# Exploring a minibinder's interface with a bacterial HEPN protein

The surface this minibinder covers is mostly helical: a strip rich in glutamate and aspartate leads into a patch of isoleucine, tyrosines and arginines. It belongs to a bacterial HEPN domain-containing protein. All structures and binding effects here are computed rather than measured, and may be mistaken.

Target sequence: MNKQGITKLTRYWLETAKHDYDTMLSLFKTKRYSDALFYGHMVLEKTFKGLIVHSTREQAPYIHDLVRLQEIAGLKLSEEEIDLLDEINDFNIRARYPEYKLRFYKLCTKTYAKSYMDKIIRLYAELCRTLK

Starting binder: MRRKFRRAIRRHWRGAVERHGPGPTFADLTPEEQAELRELHARLTPEEVEEVRRKVLESSEDVAAFFDAVVAAIQ

Predicted complex (target, then binder):
């Protein structure tokens, strides 16, 4: 892929991540806490994919695993940040299966969701800074 | 070791759910996944295993149930 194609694809991933980020914030504001955390996963996935395209000059892999994506991106995240990604990976599963979805909805009180939201917002800002 | 075991439990839970649906058991894991969990579990004291369980339960009853099925199958 040429340099112009890499730049366009990188922007695509980062712009779609920003769209999902705004959606995540709106869902939290309207008390849709489990939905907000599901979007938190998508925000980070798309952000990592943008970083991968930027650094490898190749298309992003078809992977949802945030820990795997941050490894491919070549990032040096802390053990606490990796633990966070591992926990957020579970939100993707729990939001998609009917057997888990109601329990996940009930688990996601404002307090529970806020603790993850604050960490996701901080990590997202950190990842965006690595491109500037 | 506790962090490695916790991460392996979560990772294999997700994979088993993707392959077999909700409520996976130890038998739903591949032989390689089973071997990894046996190896990691063997490196922990009973007190450390309980500490990992407590940490997993803080975030998910479903993953904690899988954790219990794994430990029961190993022992």
């Amino acid at each position: 892929m040429n340099k112009q194609g890499i730049t366009k694809l990188t922007r695509y991933w980062l712009e779609t991540a920003k769209h999902d980020y705004d959606t995540m914030l709106s869902l939290f504001k309207t008390k849709r806490y489990s939905d907000a955390l599901f979007y938190g996963h998508m925000v980070l996935e798309k952000t990592f994919k943008g970083l991968i395209v930027h650094s490898t000059r190749e298309q992003a892999p078809y992977i949802h695993d945030l820990v795997r994506l941050q490894e491919i991106a070549g990032l040096k995240l802390s053990e606490e940040e990796i633990d966070l990604l591992d926990e957020i990976n579970d939100f993707n599963i729990r939001a998609r299966y009917p057997e888990y979805k109601l329990r996940f909805y009930k688990l996601c009180t404002k307090t529970y969701a806020k603790s993850y939201m604050d960490k996701i917002i901080r990590l997202y800002a950190e990842l965006c800074r690595t491109l500037k | 070791m506790r962090r490695k075991f916790r991460r392996a439990i979560r990772r294999h839970w997700r994979g088993a759910v993707e392959r077999h649906g909700p409520g996976p058991t130890f038998a739903d894991l591949t032989p390689e996944e089973q071997a990894e969990l046996r190896e990691l579990h063997a490196r922990l004291t009973p007190e450390e295993v309980e500490e990992v369980r407590r940490k997993v339960l803080e975030s998910s009853e479903d993953v904690a149930a899988f954790f219990d099925a794994v430990v029961a199958a190993i022992q």

The binder has 75 residues, so every residue numbered higher belongs to the target. On binder helix 1, Arg3, Arg6, Arg7, Arg10 and Arg14 face the acidic strip from Glu79 to Asp90. Trp13, Val17, Glu18 and the following loop cover the patch around Ile93, Tyr97 and Tyr100, while Ser59 and Asp62 reach in from helices 3 and 4. Each variant is built on the running best, initially this design, and compared with it.

## W13K, P22K and S59W

Together, W13K, P22K and S59W are predicted to diminish binding sharply. Trp13 lies against the target's Asp90, Ile93 and Tyr100, whereas lysine only hydrogen-bonds to Tyr100. Lys22 gives up proline's snug fit against the tyrosines, and Trp59 rests on Glu87 without serine's backbone hydrogen bonds. Lost packing is a plausible cause, and the starting design stays.

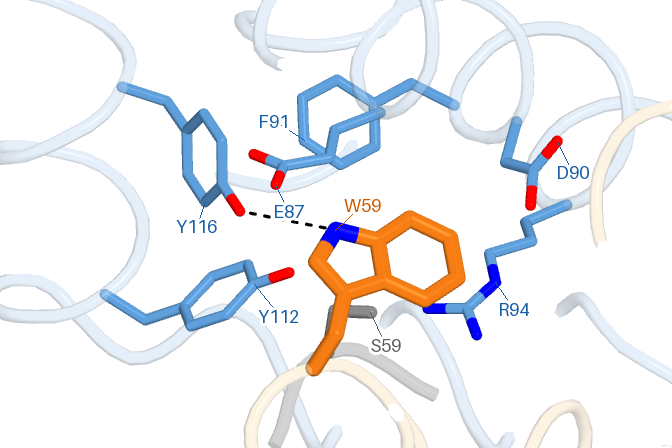
S59W beside target Glu87, Arg94 and Tyr112, with the old side chain gray, the new one orange and target residues blue. Dashes in these pictures mark polar contacts in a single prediction; the text counts only contacts that most of the models share.

## S59Q and S60N

Predicted binding is stronger with S59Q and S60N. At the end of helix 3, Gln59 packs against and hydrogen-bonds to target Glu87, replacing serine's backbone bonds to Arg94 and Tyr112. In the adjoining loop, Ser60 only grazes Arg94, but Asn60 leans on it and hydrogen-bonds to Asp90. Longer neutral amides seem suited to this area of mixed charge. Both carry forward.

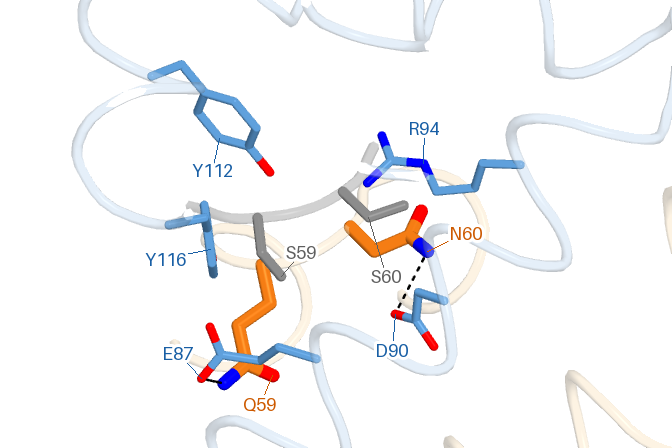
S59Q and S60N near target Glu87, Asp90 and Arg94.

## R6A and E51Q

The variant with R6A and E51Q is expected to be a weaker binder. Alanine removes Arg6's salt bridge to target Asp83, while position 51 on helix 3 has no lasting target contact in either form. Their effects cannot be separated, and neither is kept.

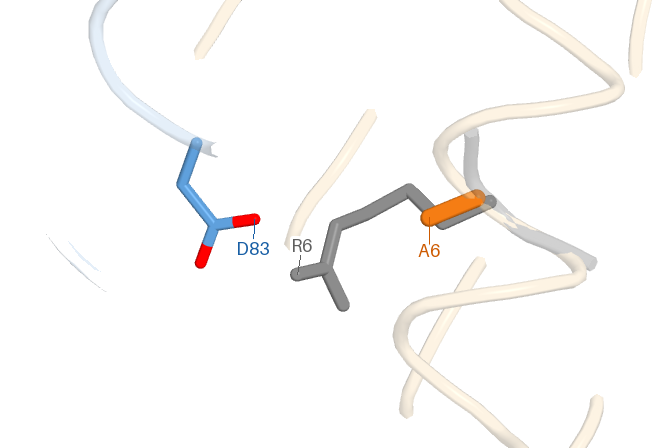
R6A opposite target Asp83.

## R3P, R11H, P24L and D62T

Combining R3P, R11H, P24L and D62T is predicted to be damaging. Pro3 loses arginine's salt bridges to target Glu80 and Asp83. Thr62 still touches Tyr100 but cannot pair with Arg103 as aspartate does. His11 gains a hydrogen bond to the target's Asp65, and loop residue 24 loses a faint contact with Tyr100. The missing charge pairs probably outweigh the gain, and the set is dropped.

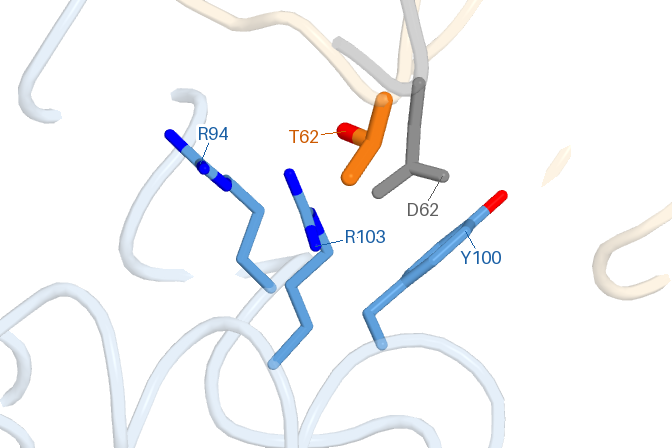
D62T near target Tyr100 and Arg103.

## R6A and A69L

With R6A and A69L, predicted binding is weaker. The salt bridge to target Asp83 disappears again, and position 69 on helix 4 makes no steady target contact before or after. Suspicion falls on R6A, though it again has company. The running best is unchanged.

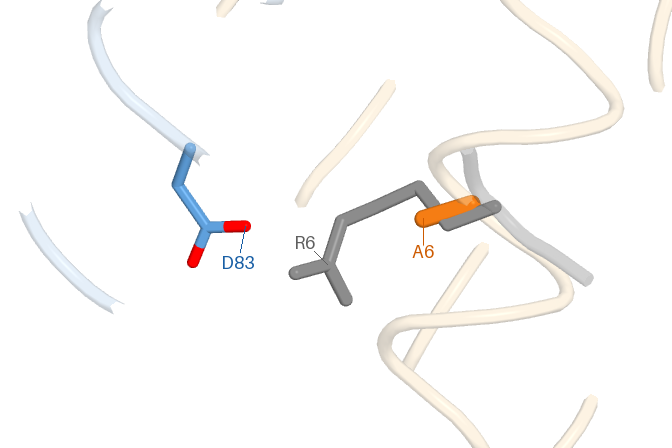
R6A and the target's Asp83.

## V56I, E61P and A69L

V56I, E61P and A69L are jointly predicted to boost binding. Pro61 trades glutamate's salt bridge with target Arg103 for glancing contact with Arg94 and Leu107, while positions 56 and 69 stay off the interface. Elsewhere, Trp13 regains packing against Asp90, and Gln59's backbone bonds to Arg94. The substituted residues' contacts do not explain the gain, although proline may steady the start of helix 4. All three join the running best.

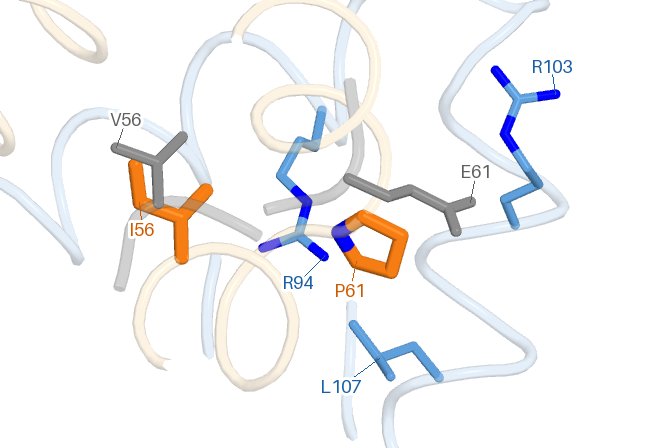
E61P and V56I, with target Arg94, Arg103 and Leu107.

## R6I, Q59L and N60D

Predicted binding becomes much weaker with R6I, Q59L and N60D. Ile6 loses the salt bridge to target Asp83, and Leu59 keeps its packing against Glu87 but none of Gln59's hydrogen bonds. Asp60 pairs with Arg94, yet also puts a negative charge beside Asp90. That repulsion may compound the lost polar contacts. None is retained.

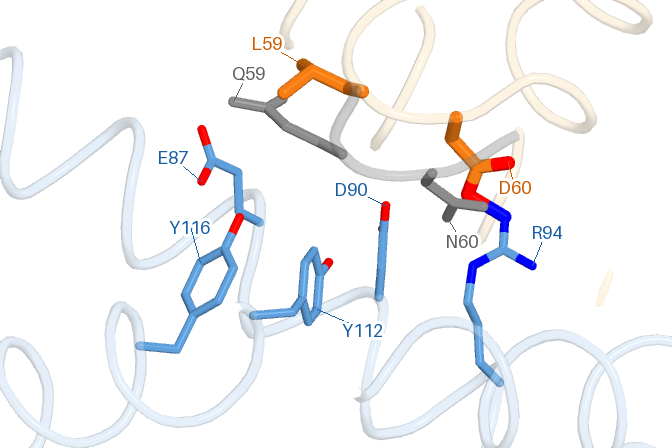
Q59L and N60D beside target Glu87, Asp90 and Arg94.

## G23N, Q59L and N60S

G23N, Q59L and N60S are predicted to diminish binding as a group. Asn23 adds a hydrogen bond to target Glu99, though neighboring Pro22 slips off Tyr97. Leu59 keeps its backbone bonds this time but cannot hydrogen-bond to Glu87, and Ser60 bonds to Arg94 instead of Asp90. The amides at 59 and 60 appear to serve these acids better, and the running best stands.

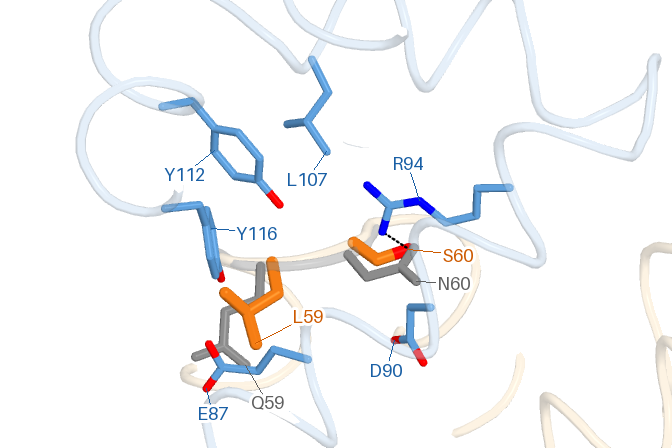
Q59L and N60S among target Glu87, Asp90, Arg94 and Tyr112.

## R7N, P24Y, N60E and P61V

A variant carrying R7N, P24Y, N60E and P61V is expected to be a far weaker binder. It cannot be placed reliably on the target, so its contacts are unknown. It gives up Arg7, which pairs with target Glu79 and Asp83, and Asn60, which bonds to Asp90, along with prolines that may stiffen the backbone. It is discarded.

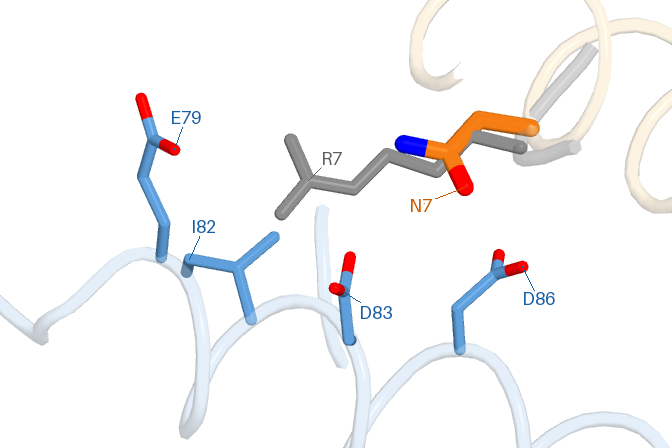
R7N, with target Glu79, Ile82, Asp83 and Asp86.

## R3E, R6E, R10Y and Q59I

The combination of R3E, R6E, R10Y and Q59I is predicted to be severely damaging. No dependable bound arrangement emerges. The replaced arginines all form salt bridges with the target's acidic strip, which would probably repel glutamates, and isoleucine lacks the amide that Gln59 offers Glu87. Nothing carries forward.

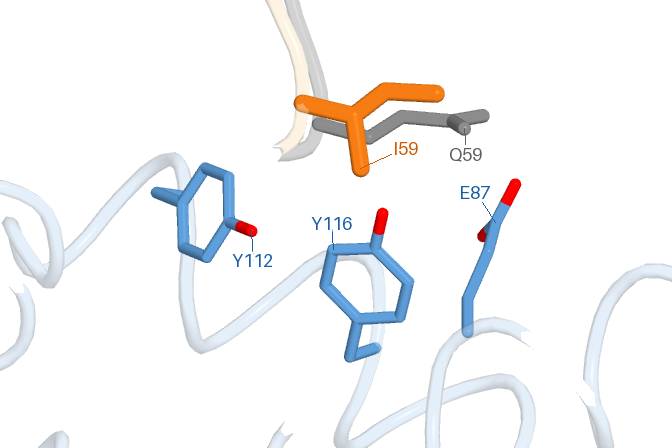
Q59I, with target Glu87, Tyr112 and Tyr116.

## R3K and R7P

R3K with R7P is predicted to diminish binding greatly. Lys3 keeps the positive charge but loses arginine's contacts with target Glu79, Glu80 and Asp83. Pro7 merely brushes Asp86, abandoning the salt bridges and the packing against Ile82. Proline may also distort helix 1, since it has no backbone NH to donate. The pair is dropped.

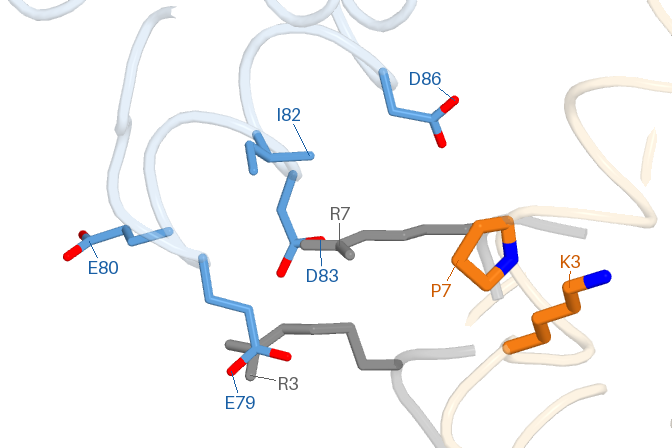
R7P and R3K facing target Glu79, Glu80, Asp83 and Asp86.

## R7H and N60W

With R7H and N60W, predicted binding is far weaker. The modelled complex is too uncertain to assign new contacts. Histidine, shorter and mostly neutral, is unlikely to replace Arg7's salt bridges, and tryptophan may crowd Asn60's place by target Asp90 and Arg94. Neither is adopted.

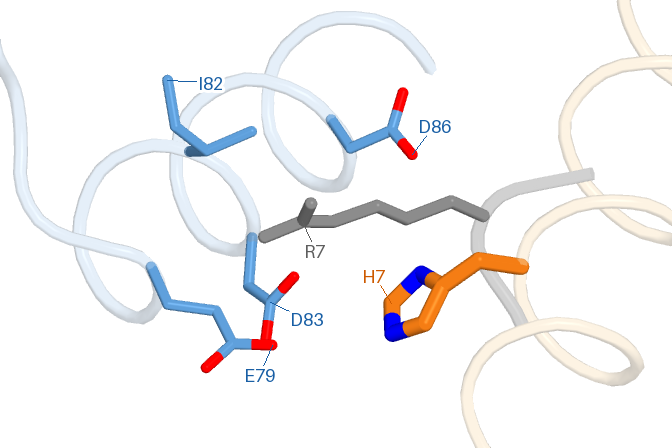
R7H, with target Glu79, Ile82 and Asp83.

## K4F, R6A, E58A and V63N

K4F, R6A, E58A and V63N are predicted to be advantageous together. Position 4 stays clear of the target, positions 58 and 63 still only skim Tyr112 and Asp90 respectively, and Ala6 loses the Asp83 salt bridge. Nearby, Arg7 gains packing against Asp86, Arg10 swaps a salt bridge with Asp90 for one with Glu87, and Gln59's hydrogen bond to Glu87 moves to that residue's backbone.

These shifts offer no clear explanation, but Arg6 is evidently dispensable in this setting. All four substitutions enter the running best.

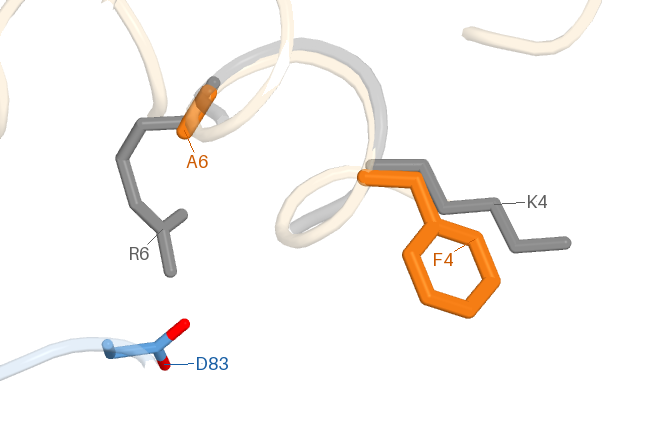
R6A and K4F, with target Asp83.

## R3V, A6I and E18R

The variant bearing R3V, A6I and E18R is expected to be a weaker binder. Val3 loses the salt bridges to target Glu80 and Asp83, and Ile6, like alanine, hardly reaches Asp86. Arg18 still lies against Ile93 but forfeits glutamate's salt bridge to Arg96 and hydrogen bond to Tyr97. Positive charge seems misplaced at this end of helix 1. The running best remains.

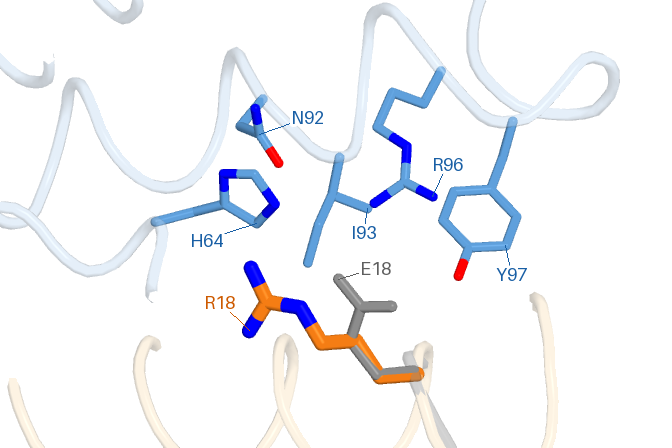
E18R near target Ile93, Arg96 and Tyr97.

## A6L, R7Q, R10Y and A58Q

Predicted binding is much weaker after A6L, R7Q, R10Y and A58Q. Gln7 only grazes the target's acidic strip, and Tyr10 preserves packing against Asp86 and Glu87 without arginine's salt bridges. Positions 6 and 58 have little target contact either way, which points to the lost positive charges as the likely cause. The set is not kept.

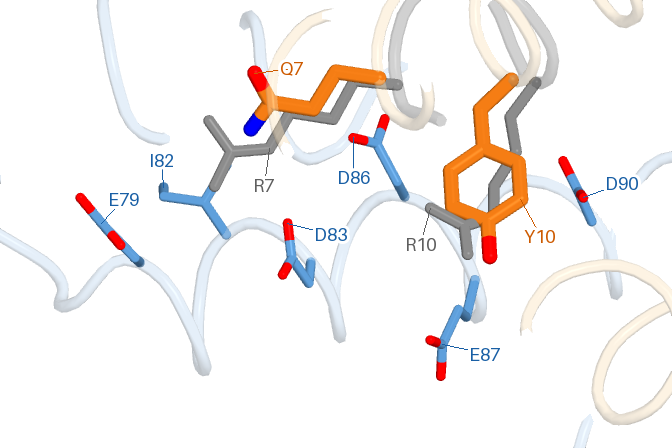
R7Q and R10Y along target Glu79, Asp83, Asp86 and Glu87.

## E18Y and Q59F

Pairing E18Y with Q59F is predicted to be damaging. Tyr18 has only slight contact with target Tyr97 and loses glutamate's hold on Ile93 and Arg96. Phe59 nestles against Glu87, Asp90, Phe91 and Tyr116 and keeps its backbone bonds, but sacrifices glutamine's side-chain hydrogen bonds. The added packing apparently does not repay the polar losses, and both are set aside.

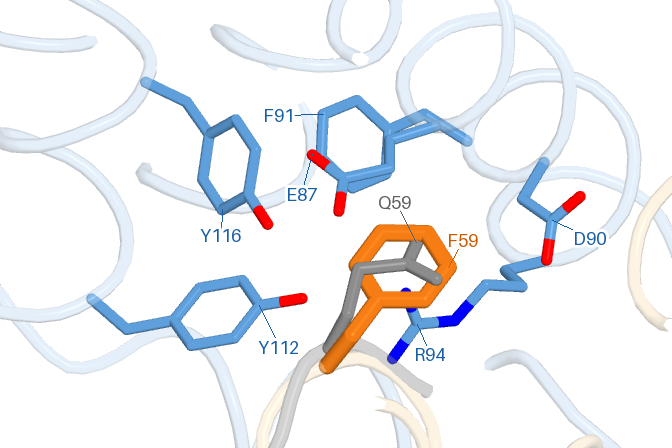
Q59F among target Glu87, Asp90, Phe91 and Tyr116.

## What this target wants

The best design overall carries K4F, R6A, V56I, E58A, S59Q, S60N, E61P, V63N and A69L. It is expected to be a far stronger binder than the starting design, and its interface is modelled with confidence.

Final binder: MRRFFARAIRRHWRGAVERHGPGPTFADLTPEEQAELRELHARLTPEEVEEVRRKILAQNPDNAAFFDLVVAAIQ

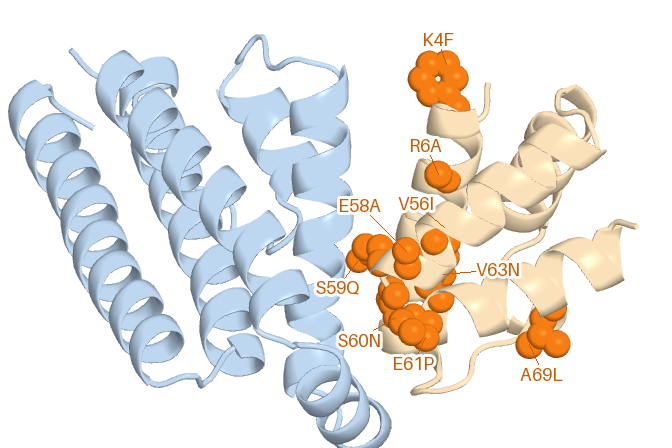
The whole final complex, with the target pale blue, the binder pale orange and side chains that differ from the start as orange spheres.

The predictions favor arginines at binder positions 3, 7 and 10, where long, positive side chains both pack against and pair with the acidic strip. Every variant replacing Arg7 has much weaker predicted binding, though other substitutions always accompany it. Arg14 makes similar contacts but is never varied. Where the target turns positive, acidic partners appear preferable: Glu18 for Arg96, and Asp62 for Arg103.

Trp13, Val17 and Pro22 supply nonpolar cover for the patch of Ile93, Tyr97 and Tyr100, supported by a backbone hydrogen bond from Gly23. Around Glu87, Asp90 and Arg94, the predictions favor the neutral amides Gln59 and Asn60.

Because substitutions come in groups, each preference is an inference. Taken together, the predictions argue against putting acids opposite the acidic strip or at position 60, proline within helix 1, lysine in the nonpolar patch, or hydrophobic side chains in place of the amides at 59 and 60.